The surface this antibody Fv covers is mostly helical: two stretches of helix on a bacterial DUF718 domain-containing protein, plus a little adjoining loop. It offers a mix of acidic side chains, small residues and hydrophobic spots. All structures and binding outcomes here are computed, not measured.

Target sequence: MPKFSNVVRCQVKPDAHEAFMAAFDDGPSYPGLQSQFVIKTGEHTYCSCGIWESEEALVAARPQMIGFLDTIRGLLVELSPELGLTDPVSGTVIYEEGLS

Starting Fv: VH: EVQLVQSGAEVKKPGESLKISCKASGYNLAALWIGWVRQMPGKGLEWMGIIFIHASDTRYSPSFQGQVTISADKSISTAYLQWSSLKASDTAMYYCARLRKSSWALDYWGQGTLVTVSS VL: DIQMTQSPSSLSASVGDRVTITCQASQDSGFGYNWYQQKPGKAPKLLIYDATNLETGVPSRFSGSGSGTDFTLTISSLQPEDIATYYCQQGYYQLQLTFGQGTKVEIK

Here is the predicted structure of the unmutated complex.
């Protein structure tokens, strides 16, 4: 099974950085999630990045991921009327290099 | 760890207002969700609703929507449960509890606030 | 709207007996189930989270099992201090929680 990745772009309210980061300390564990990191892309903008053992693993975790998003919606700013609070993209990992 | 300390027992008459409190202390208080649970005398646990203290984001059980007000003061890490006009049927023990987001479990509980509403 | 049916509503057993309490949800929400113990006059205490995980400090005689809509709490060897009411609970979207009706456990 090829690995699968998801990237979720969001914007956090002014002065909500501490609360946003704290929310991950008590976040759920997802079976098949191999790594997760969050990058800061601007003053209030972030991307949450995940690497999954398979697409099926990500799909199985979707209810818990939506539940987690429900707990942090109050920290987020609407990106646009079309996108709403988050902008998710996902796809098959087609290249990977381990540089431990 | 988190500790939740609730305000003391209340004896009230029908029609009076009341606001009870739940103060959190400990670590990781910036992303704190505090829920409220009612237990009427001799009865089970009933979910009332929950608040995200940082943003005052509230979610009510349908059974309690419009019946109570849940609010917070993030500067003192405190959640509140409030009635504008108490009824005798509001006589109950009220607990606050922290939501553990990883399991949707209530892992830390306050000691309870007994509210008695009688003529 | 998830409804939780817990059984039995009460039971009486001897010290050392194996005790089993069941909980059935009206539908599978995709969220885990949690179990609480409430002793008379005390706040509830979390015992089991996500159906099978033992909360820190809870004696190993407690265990949980199940998946989907059917879940079980087991006390492998009932002790006098286990006299309490036990509740199952499930989370649901939009931060809705639902409790079972409770099971009162007594010693014969």
């Amino acid at each position: 099974m090829p690995k699968f990745s998801n990237v979720v772009r969001c914007q956090v309210k002014p002065d909500a950085h501490e609360a946003f980061m704290a929310a991950f300390d008590d976040g759920p564990s997802y079976p098949g999630l191999q790594s997760q990191f969050v990058i800061k892309t601007g003053e209030h903008t972030y991307c949450s990045c995940g690497i999954w053992e398979s697409e099926e693993a990500l799909v199985a975790a979707r209810p818990q991921m939506i539940g987690f998003l429900d707990t942090i919606r109050g920290l987020l700013v609407e990106l646009s009327p079309e996108l709403g609070l988050t902008d998710p993209v996902s796809g098959t990992v087609i290249y990977e290099e381990g540089l431990s | 760890e988190v500790q939740l300390v609730q305000s003391g027992a209340e004896v009230k008459k029908p029609g009076e207002s009341l606001k009870i409190s739940c103060k959190a202390s400990g670590y990781n208080l910036a992303a704190l969700w505090i829920g409220w649970v009612r237990q009427m005398p001799g009865k089970g646990l009933e979910w009332m609703g929950i608040i995200f203290i940082h943003a005052s984001d509230t979610r009510y059980s349908p059974s309690f929507q419009g019946q109570v007000t849940i609010s917070a003061d993030k500067s003192i890490s405190t959640a509140y449960l409030q009635w504008s006009s108490l009824k005798a049927s509001d006589t109950a023990m009220y607990y606050c509890a922290r939501l553990r987001k990883s399991s949707w479990a209530l892992d830390y509980w306050g000691q309870g606030t007994l509210v008695t509403v009688s003529s | 709207d998830i409804q939780m049916t817990q059984s039995p509503s009460s039971l009486s057993a001897s010290v050392g007996d194996r005790v089993t309490i069941t909980c059935q949800a009206s539908q599978d929400s995709g969220f885990g189930y949690n179990w609480y113990q409430q002793k008379p006059g005390k706040a509830p205490k979390l015992l089991i989270y996500d159906a099978t995980n033992l909360e820190t400090g809870v004696p190993s005689r407690f265990s949980g099992s199940g998946s989907g809509t059917d879940f079980t709490l087991t006390i492998s060897s009932l002790q006098p201090e286990d006299i309490a009411t036990y509740y199952c609970q499930q989370g649901y979207y939009q931060l809705q929680l639902t409790f079972g009706q409770g099971t009162k456990v007594e010693i014969k």

Numbering is sequential along each chain, and binder residues are marked heavy or light. In the starting model, heavy CDR-H1 lies against target Glu18, Ala19, Ala22 and Ala23, with heavy Trp33 reaching target Thr71. CDR-H2 covers target Gly74 and Leu75, CDR-H3 spans target Asp26 and Thr71, and the light chain meets the stretch from target Pro63 to Asp70. Each mutant is built on and compared with the baseline, meaning the best design so far.

The first mutant combines heavy His54→Gly, heavy Arg100→Glu and light Phe31→Lys, which leave the predicted hold on the target far looser. Originally, the histidine rests on target Ala19 and Leu75, the arginine grazes target Asp26, and the phenylalanine covers target Gly67. The mutant cannot be placed reliably. Lost packing and a new acid near Asp26 are both plausible causes, but no single substitution can be blamed.

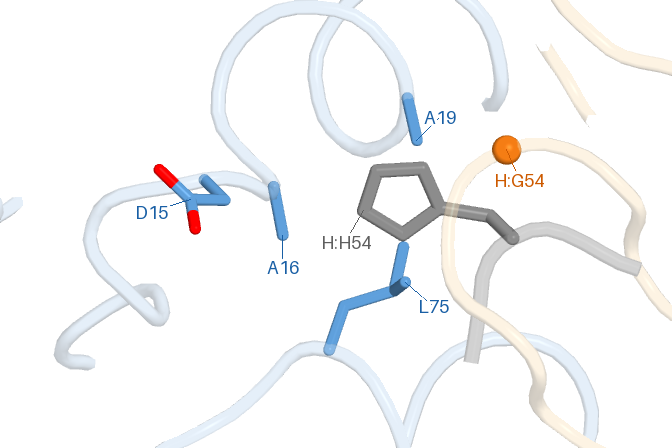
Heavy His54→Gly beside target Asp15, Ala16, Ala19 and Leu75, with the old side chain gray, the new residue orange and the target blue. These views use one predicted model apiece and draw its polar contacts as dashes; the text follows the consensus of the predictions, so the two can differ.

The light Leu95→Lys mutant looks, by prediction, like a much worse binder than the baseline. This CDR-L3 leucine only brushes target Asp70 and Thr71, and with lysine no dependable binding geometry emerges. You might expect lysine to pair with the aspartate, but the cost of partly burying a charge may outweigh that attraction.

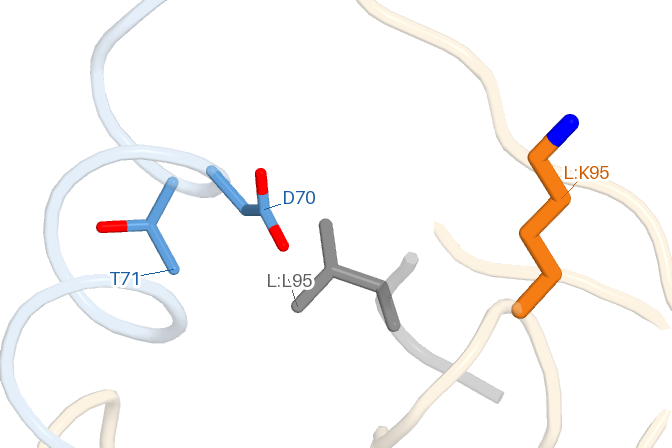
Light Leu95→Lys, overlaid on the earlier design's pose, with target Asp70 and Thr71.

The computed affinity conferred by heavy Lys101→Arg far exceeds that of the baseline. In CDR-H3, the lysine lies against target Ala23, Asp26 and Thr71, making a salt bridge and a main-chain hydrogen bond to Asp26. Arginine gives up the salt bridge but keeps the rest, reaches target Phe68, and hydrogen-bonds to both the side chain and backbone of Thr71. Its flat guanidinium group, rich in donors, probably ties the two helical stretches together better than an amine can. Elsewhere, light Gly30 loses its bond to target Gln64, while heavy His54, Asp57 and Ser102 gain contacts with target Asp15, Gly74 and Pro28, respectively. This becomes the baseline.

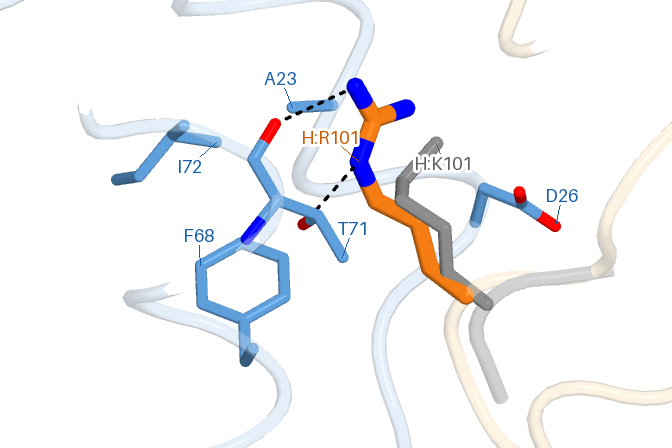
Heavy Lys101→Arg among target Ala23, Asp26, Phe68, Thr71 and Ile72.

When heavy Ala55→Val is introduced, the modelled complex is about as tight as before. Alanine in this CDR-H2 position touches target Gly74, and valine extends to Leu75 too. The added hydrophobic contact apparently buys little, so alanine stays.

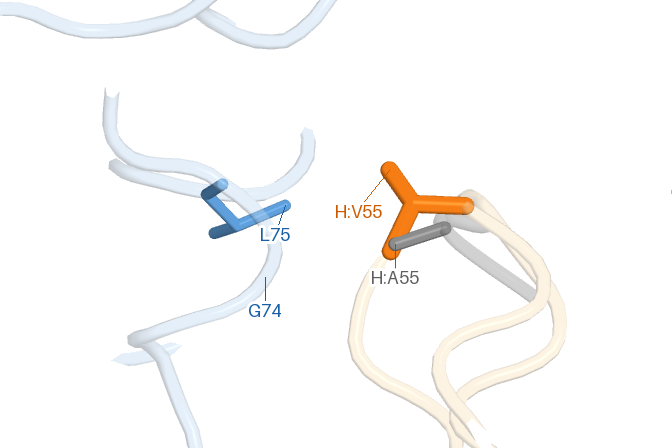
Heavy Ala55→Val next to target Gly74 and Leu75.

Heavy Arg98→Gly is predicted to make the binder neither tighter nor looser. The arginine, at the base of CDR-H3, hardly reaches target Asp26, and glycine makes no lasting contact. Changes elsewhere may cancel out. Heavy Arg101 gains a salt bridge to Asp26 and light Gly30 regains its hydrogen bond, but heavy Trp104 and light Phe31 lose some packing, and heavy Arg59 approaches the like charge of target Arg73. The baseline stands.

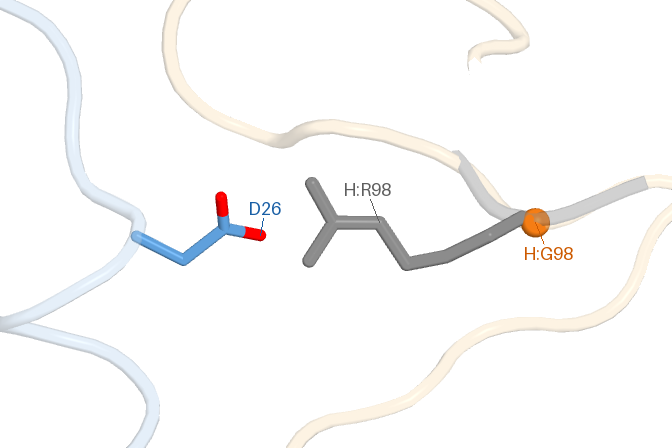
Heavy Arg98→Gly with target Asp26.

The binder is next altered by heavy Leu99→Asp, and its predicted grip loosens greatly. This CDR-H3 leucine only skims target Asp26 and Thr71, yet the aspartate mutant has no trustworthy placement. Leucine may support the loop's shape, and an acid near Asp26 could add repulsion.

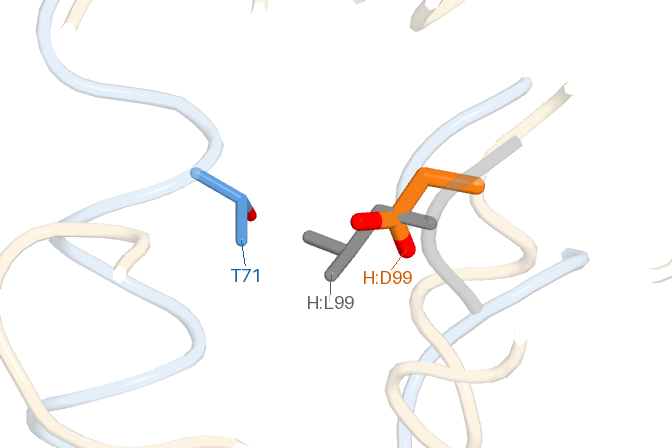
Heavy Leu99→Asp with target Thr71.

Heavy Leu99→Val leaves the computed hold far looser than the baseline's. Valine still grazes target Asp26 but no longer reaches Thr71. Over in CDR-H2, heavy His54 loses its bond to target Asp15 and heavy Asp57 comes off target Gly74. Since valine is neutral, charge alone cannot explain this position's sensitivity, and size or shape probably matters.

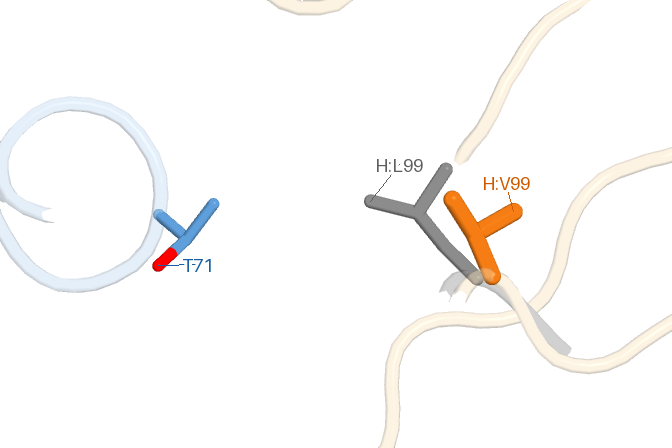
Heavy Leu99→Val with target Thr71.

The heavy His54→Arg mutant looks like a worse binder than the baseline in the model. Both residues hydrogen-bond to the backbone of target Asp15, but arginine trades packing against target Ala19 for Ala16, and heavy Asp57 leaves target Gly74. A ring may fit over Ala19 better than a long, flexible cation does. Heavy Arg101 gains its salt bridge to target Asp26 without rescuing the mutant.

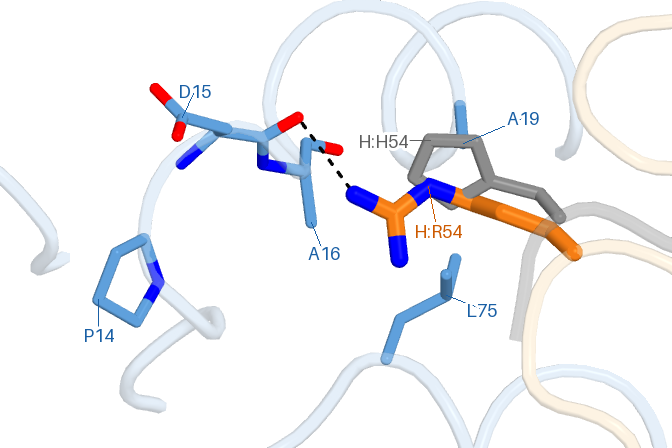
Heavy His54→Arg near target Pro14, Asp15, Ala16, Ala19 and Leu75.

The predicted affinity with heavy Leu99→Ile trails that of the baseline. Like valine, isoleucine keeps a glancing contact with target Asp26, misses Thr71 and costs the same CDR-H2 contacts, although here heavy Arg101 gains the salt bridge. Isoleucine matches leucine in size, which suggests that branching next to the backbone fits poorly. Leucine stays.

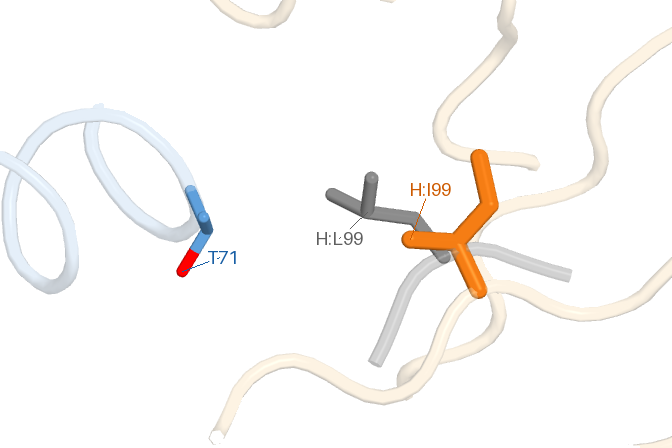
Heavy Leu99→Ile with target Thr71.

When heavy Trp104→Tyr is introduced, the complex is predicted to be tighter. The CDR-H3 tryptophan lies across target Gly67, Asp70 and Thr71. Tyrosine lets go of Asp70, keeps the other packing and adds a hydrogen bond to the Gly67 backbone. Glycine leaves a helix's main chain accessible, which likely suits a ring tipped with a hydroxyl. The substitution is carried forward alongside heavy Arg101.

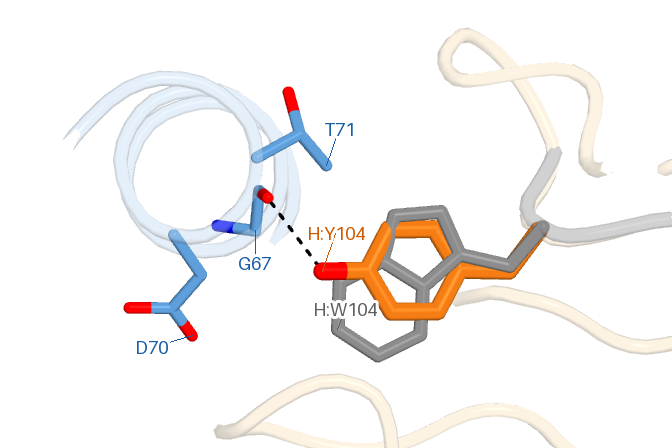
Heavy Trp104→Tyr against target Gly67, Asp70 and Thr71.

Heavy His54→Tyr is expected to make the binder neither tighter nor looser than this baseline. Here the histidine simply rests on target Ala19. Tyrosine also reaches target Ala16 and Leu75 and bonds to the Asp15 backbone, while heavy Asn28 gains a bond to the backbone of target Ala22. The richer contacts do not explain the flat result, and histidine is retained.

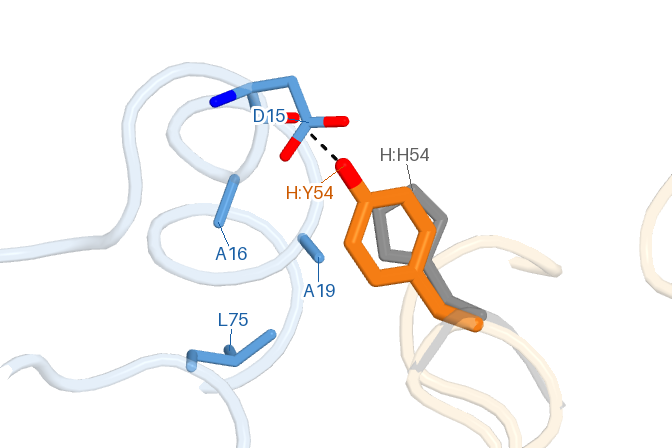
Heavy His54→Tyr near target Asp15, Ala16, Ala19 and Leu75.

Heavy Ala31→Ser, Phe52→Leu and Arg101→Lys go in together, and the modelled grip loosens. In CDR-H1, serine adds target Ala23 to the existing Ala22 contact, and in CDR-H2, leucine meets target Leu75 as phenylalanine does. Lysine restores the salt bridge to target Asp26 but forfeits the Phe68 packing and the Thr71 hydrogen bonds. Given the earlier single substitution, this reversion is the likeliest culprit, though the other two are not isolated. None is kept.

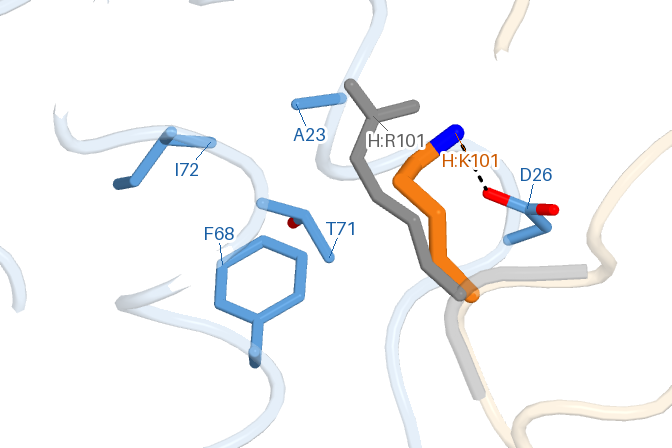
Heavy Arg101→Lys among target Ala23, Asp26, Phe68, Thr71 and Ile72.

Heavy Tyr104→His leaves the predicted hold looser. Histidine preserves both the hydrogen bond and the packing at target Gly67 but loses Thr71, and light Tyr93 slips off target Pro63. The bond alone therefore seems insufficient, and the ring probably needs to span to Thr71 as well.

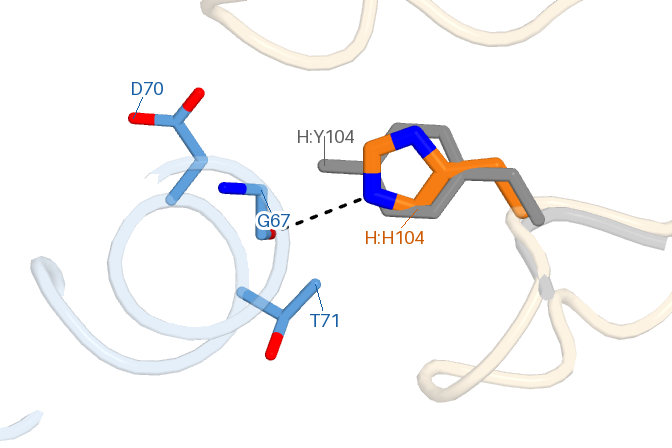
Heavy Tyr104→His with target Gly67, Asp70 and Thr71.

The heavy Arg101→Gln mutant is computed to be a worse binder than the baseline. Glutamine still touches target Ala23, Phe68 and Thr71 and bonds to the threonine's side chain, but loses the Thr71 backbone bond and its contacts with target Asp26. Other contacts reshuffle: light Asp50 gains a bond to target Gln64, for example, while heavy Arg59 loses its bond to target Asp70. Glutamine seems unable to engage both sides of the site as fully as arginine.

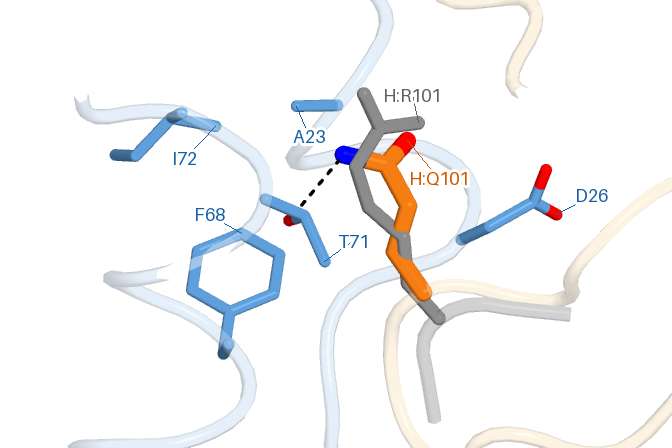
Heavy Arg101→Gln among target Ala23, Asp26, Phe68, Thr71 and Ile72.

The predicted affinity conferred by heavy Phe52→Leu, Ala55→Val and Ser103→Asp together exceeds that of the baseline. Leucine keeps the contact with target Leu75, and valine settles against that residue where alanine only brushes it and Gly74. Neither serine nor aspartate at heavy 103 in CDR-H3 touches the target steadily, and light Tyr93 loses target Pro63. A better aliphatic fit around Leu75 is plausible, but valine alone is neutral on an earlier baseline and the aspartate could act indirectly, so credit cannot be assigned. All three enter the baseline.

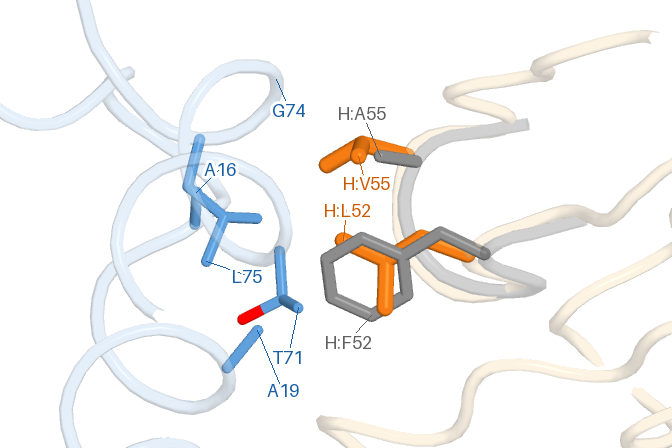
Heavy Phe52→Leu and Ala55→Val with target Ala16, Ala19, Thr71, Gly74 and Leu75.

When heavy His54→Tyr is introduced on this background, the complex is essentially no different in predicted strength. Both rings sit on target Ala19, and the hydrogen bond moves from the backbone of target Asp15 to Glu18. That looks like an even trade, and histidine stays.

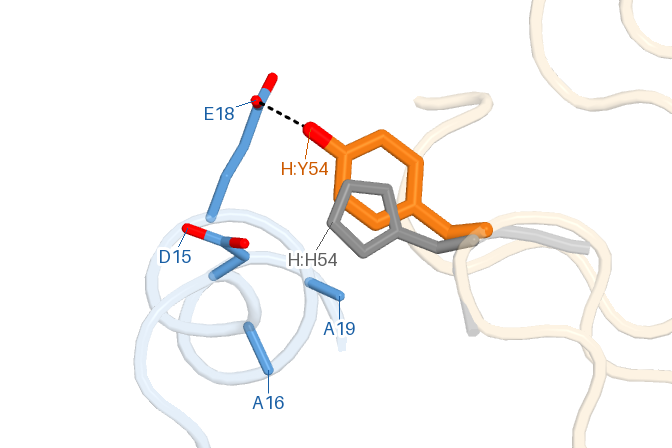
Heavy His54→Tyr near target Asp15, Ala16, Glu18 and Ala19.

Heavy Val55→Ile makes the binder neither tighter nor looser by prediction. Isoleucine adds target Gly74 to the Leu75 contact, but heavy Asp57 comes off Gly74, and heavy His54 exchanges its bond to target Asp15 for packing against Glu18. The extra bulk seems merely to redistribute contacts, so valine stays.

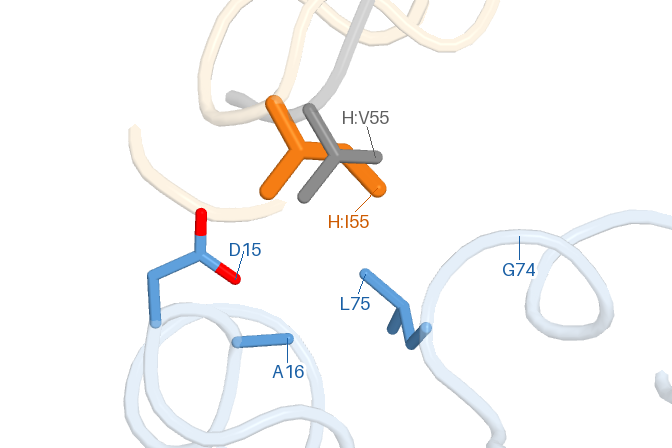
Heavy Val55→Ile near target Asp15, Ala16, Gly74 and Leu75.

The best design overall carries heavy Phe52→Leu, Ala55→Val, Lys101→Arg, Ser103→Asp and Trp104→Tyr, with the light chain unchanged. Its interface is modelled with confidence, and it is predicted to bind far better than the starting Fv.

Final Fv: VH: EVQLVQSGAEVKKPGESLKISCKASGYNLAALWIGWVRQMPGKGLEWMGIILIHVSDTRYSPSFQGQVTISADKSISTAYLQWSSLKASDTAMYYCARLRRSDYALDYWGQGTLVTVSS VL: DIQMTQSPSSLSASVGDRVTITCQASQDSGFGYNWYQQKPGKAPKLLIYDATNLETGVPSRFSGSGSGTDFTLTISSLQPEDIATYYCQQGYYQLQLTFGQGTKVEIK

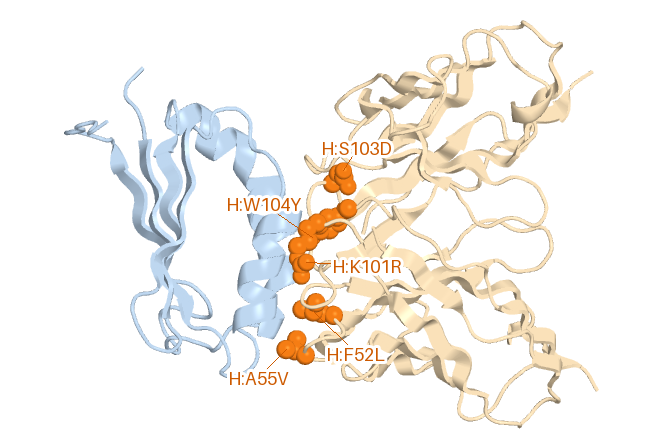
The whole final complex, with the target pale blue, the binder pale orange and the side chains that differ from the start as orange spheres.

For this target, the predictions favor a binder centred on target Thr71 that hydrogen-bonds to the accessible backbone around it. The clearest preference is for arginine at heavy 101, linking target Ala23 and Asp26 to Phe68 and Thr71. Heavy 104 does best with tyrosine, which bonds to target Gly67 while still covering Thr71. Heavy Trp33, Asp57, Arg59 and Ser102 supply further bonds to the target backbone, though they are not varied here. Around target Leu75, leucine at heavy 52 and valine at heavy 55 are favored as a set with heavy Asp103, and isoleucine serves about as well at 55. Heavy 54 accepts a histidine or tyrosine ring over target Ala19.

The predictions argue against lysine or glutamine at heavy 101, histidine at heavy 104 and arginine at heavy 54. They also favor keeping heavy Leu99 and light Leu95, however modest their contacts look: avoid aspartate or a beta-branched side chain at the former, and lysine at the latter.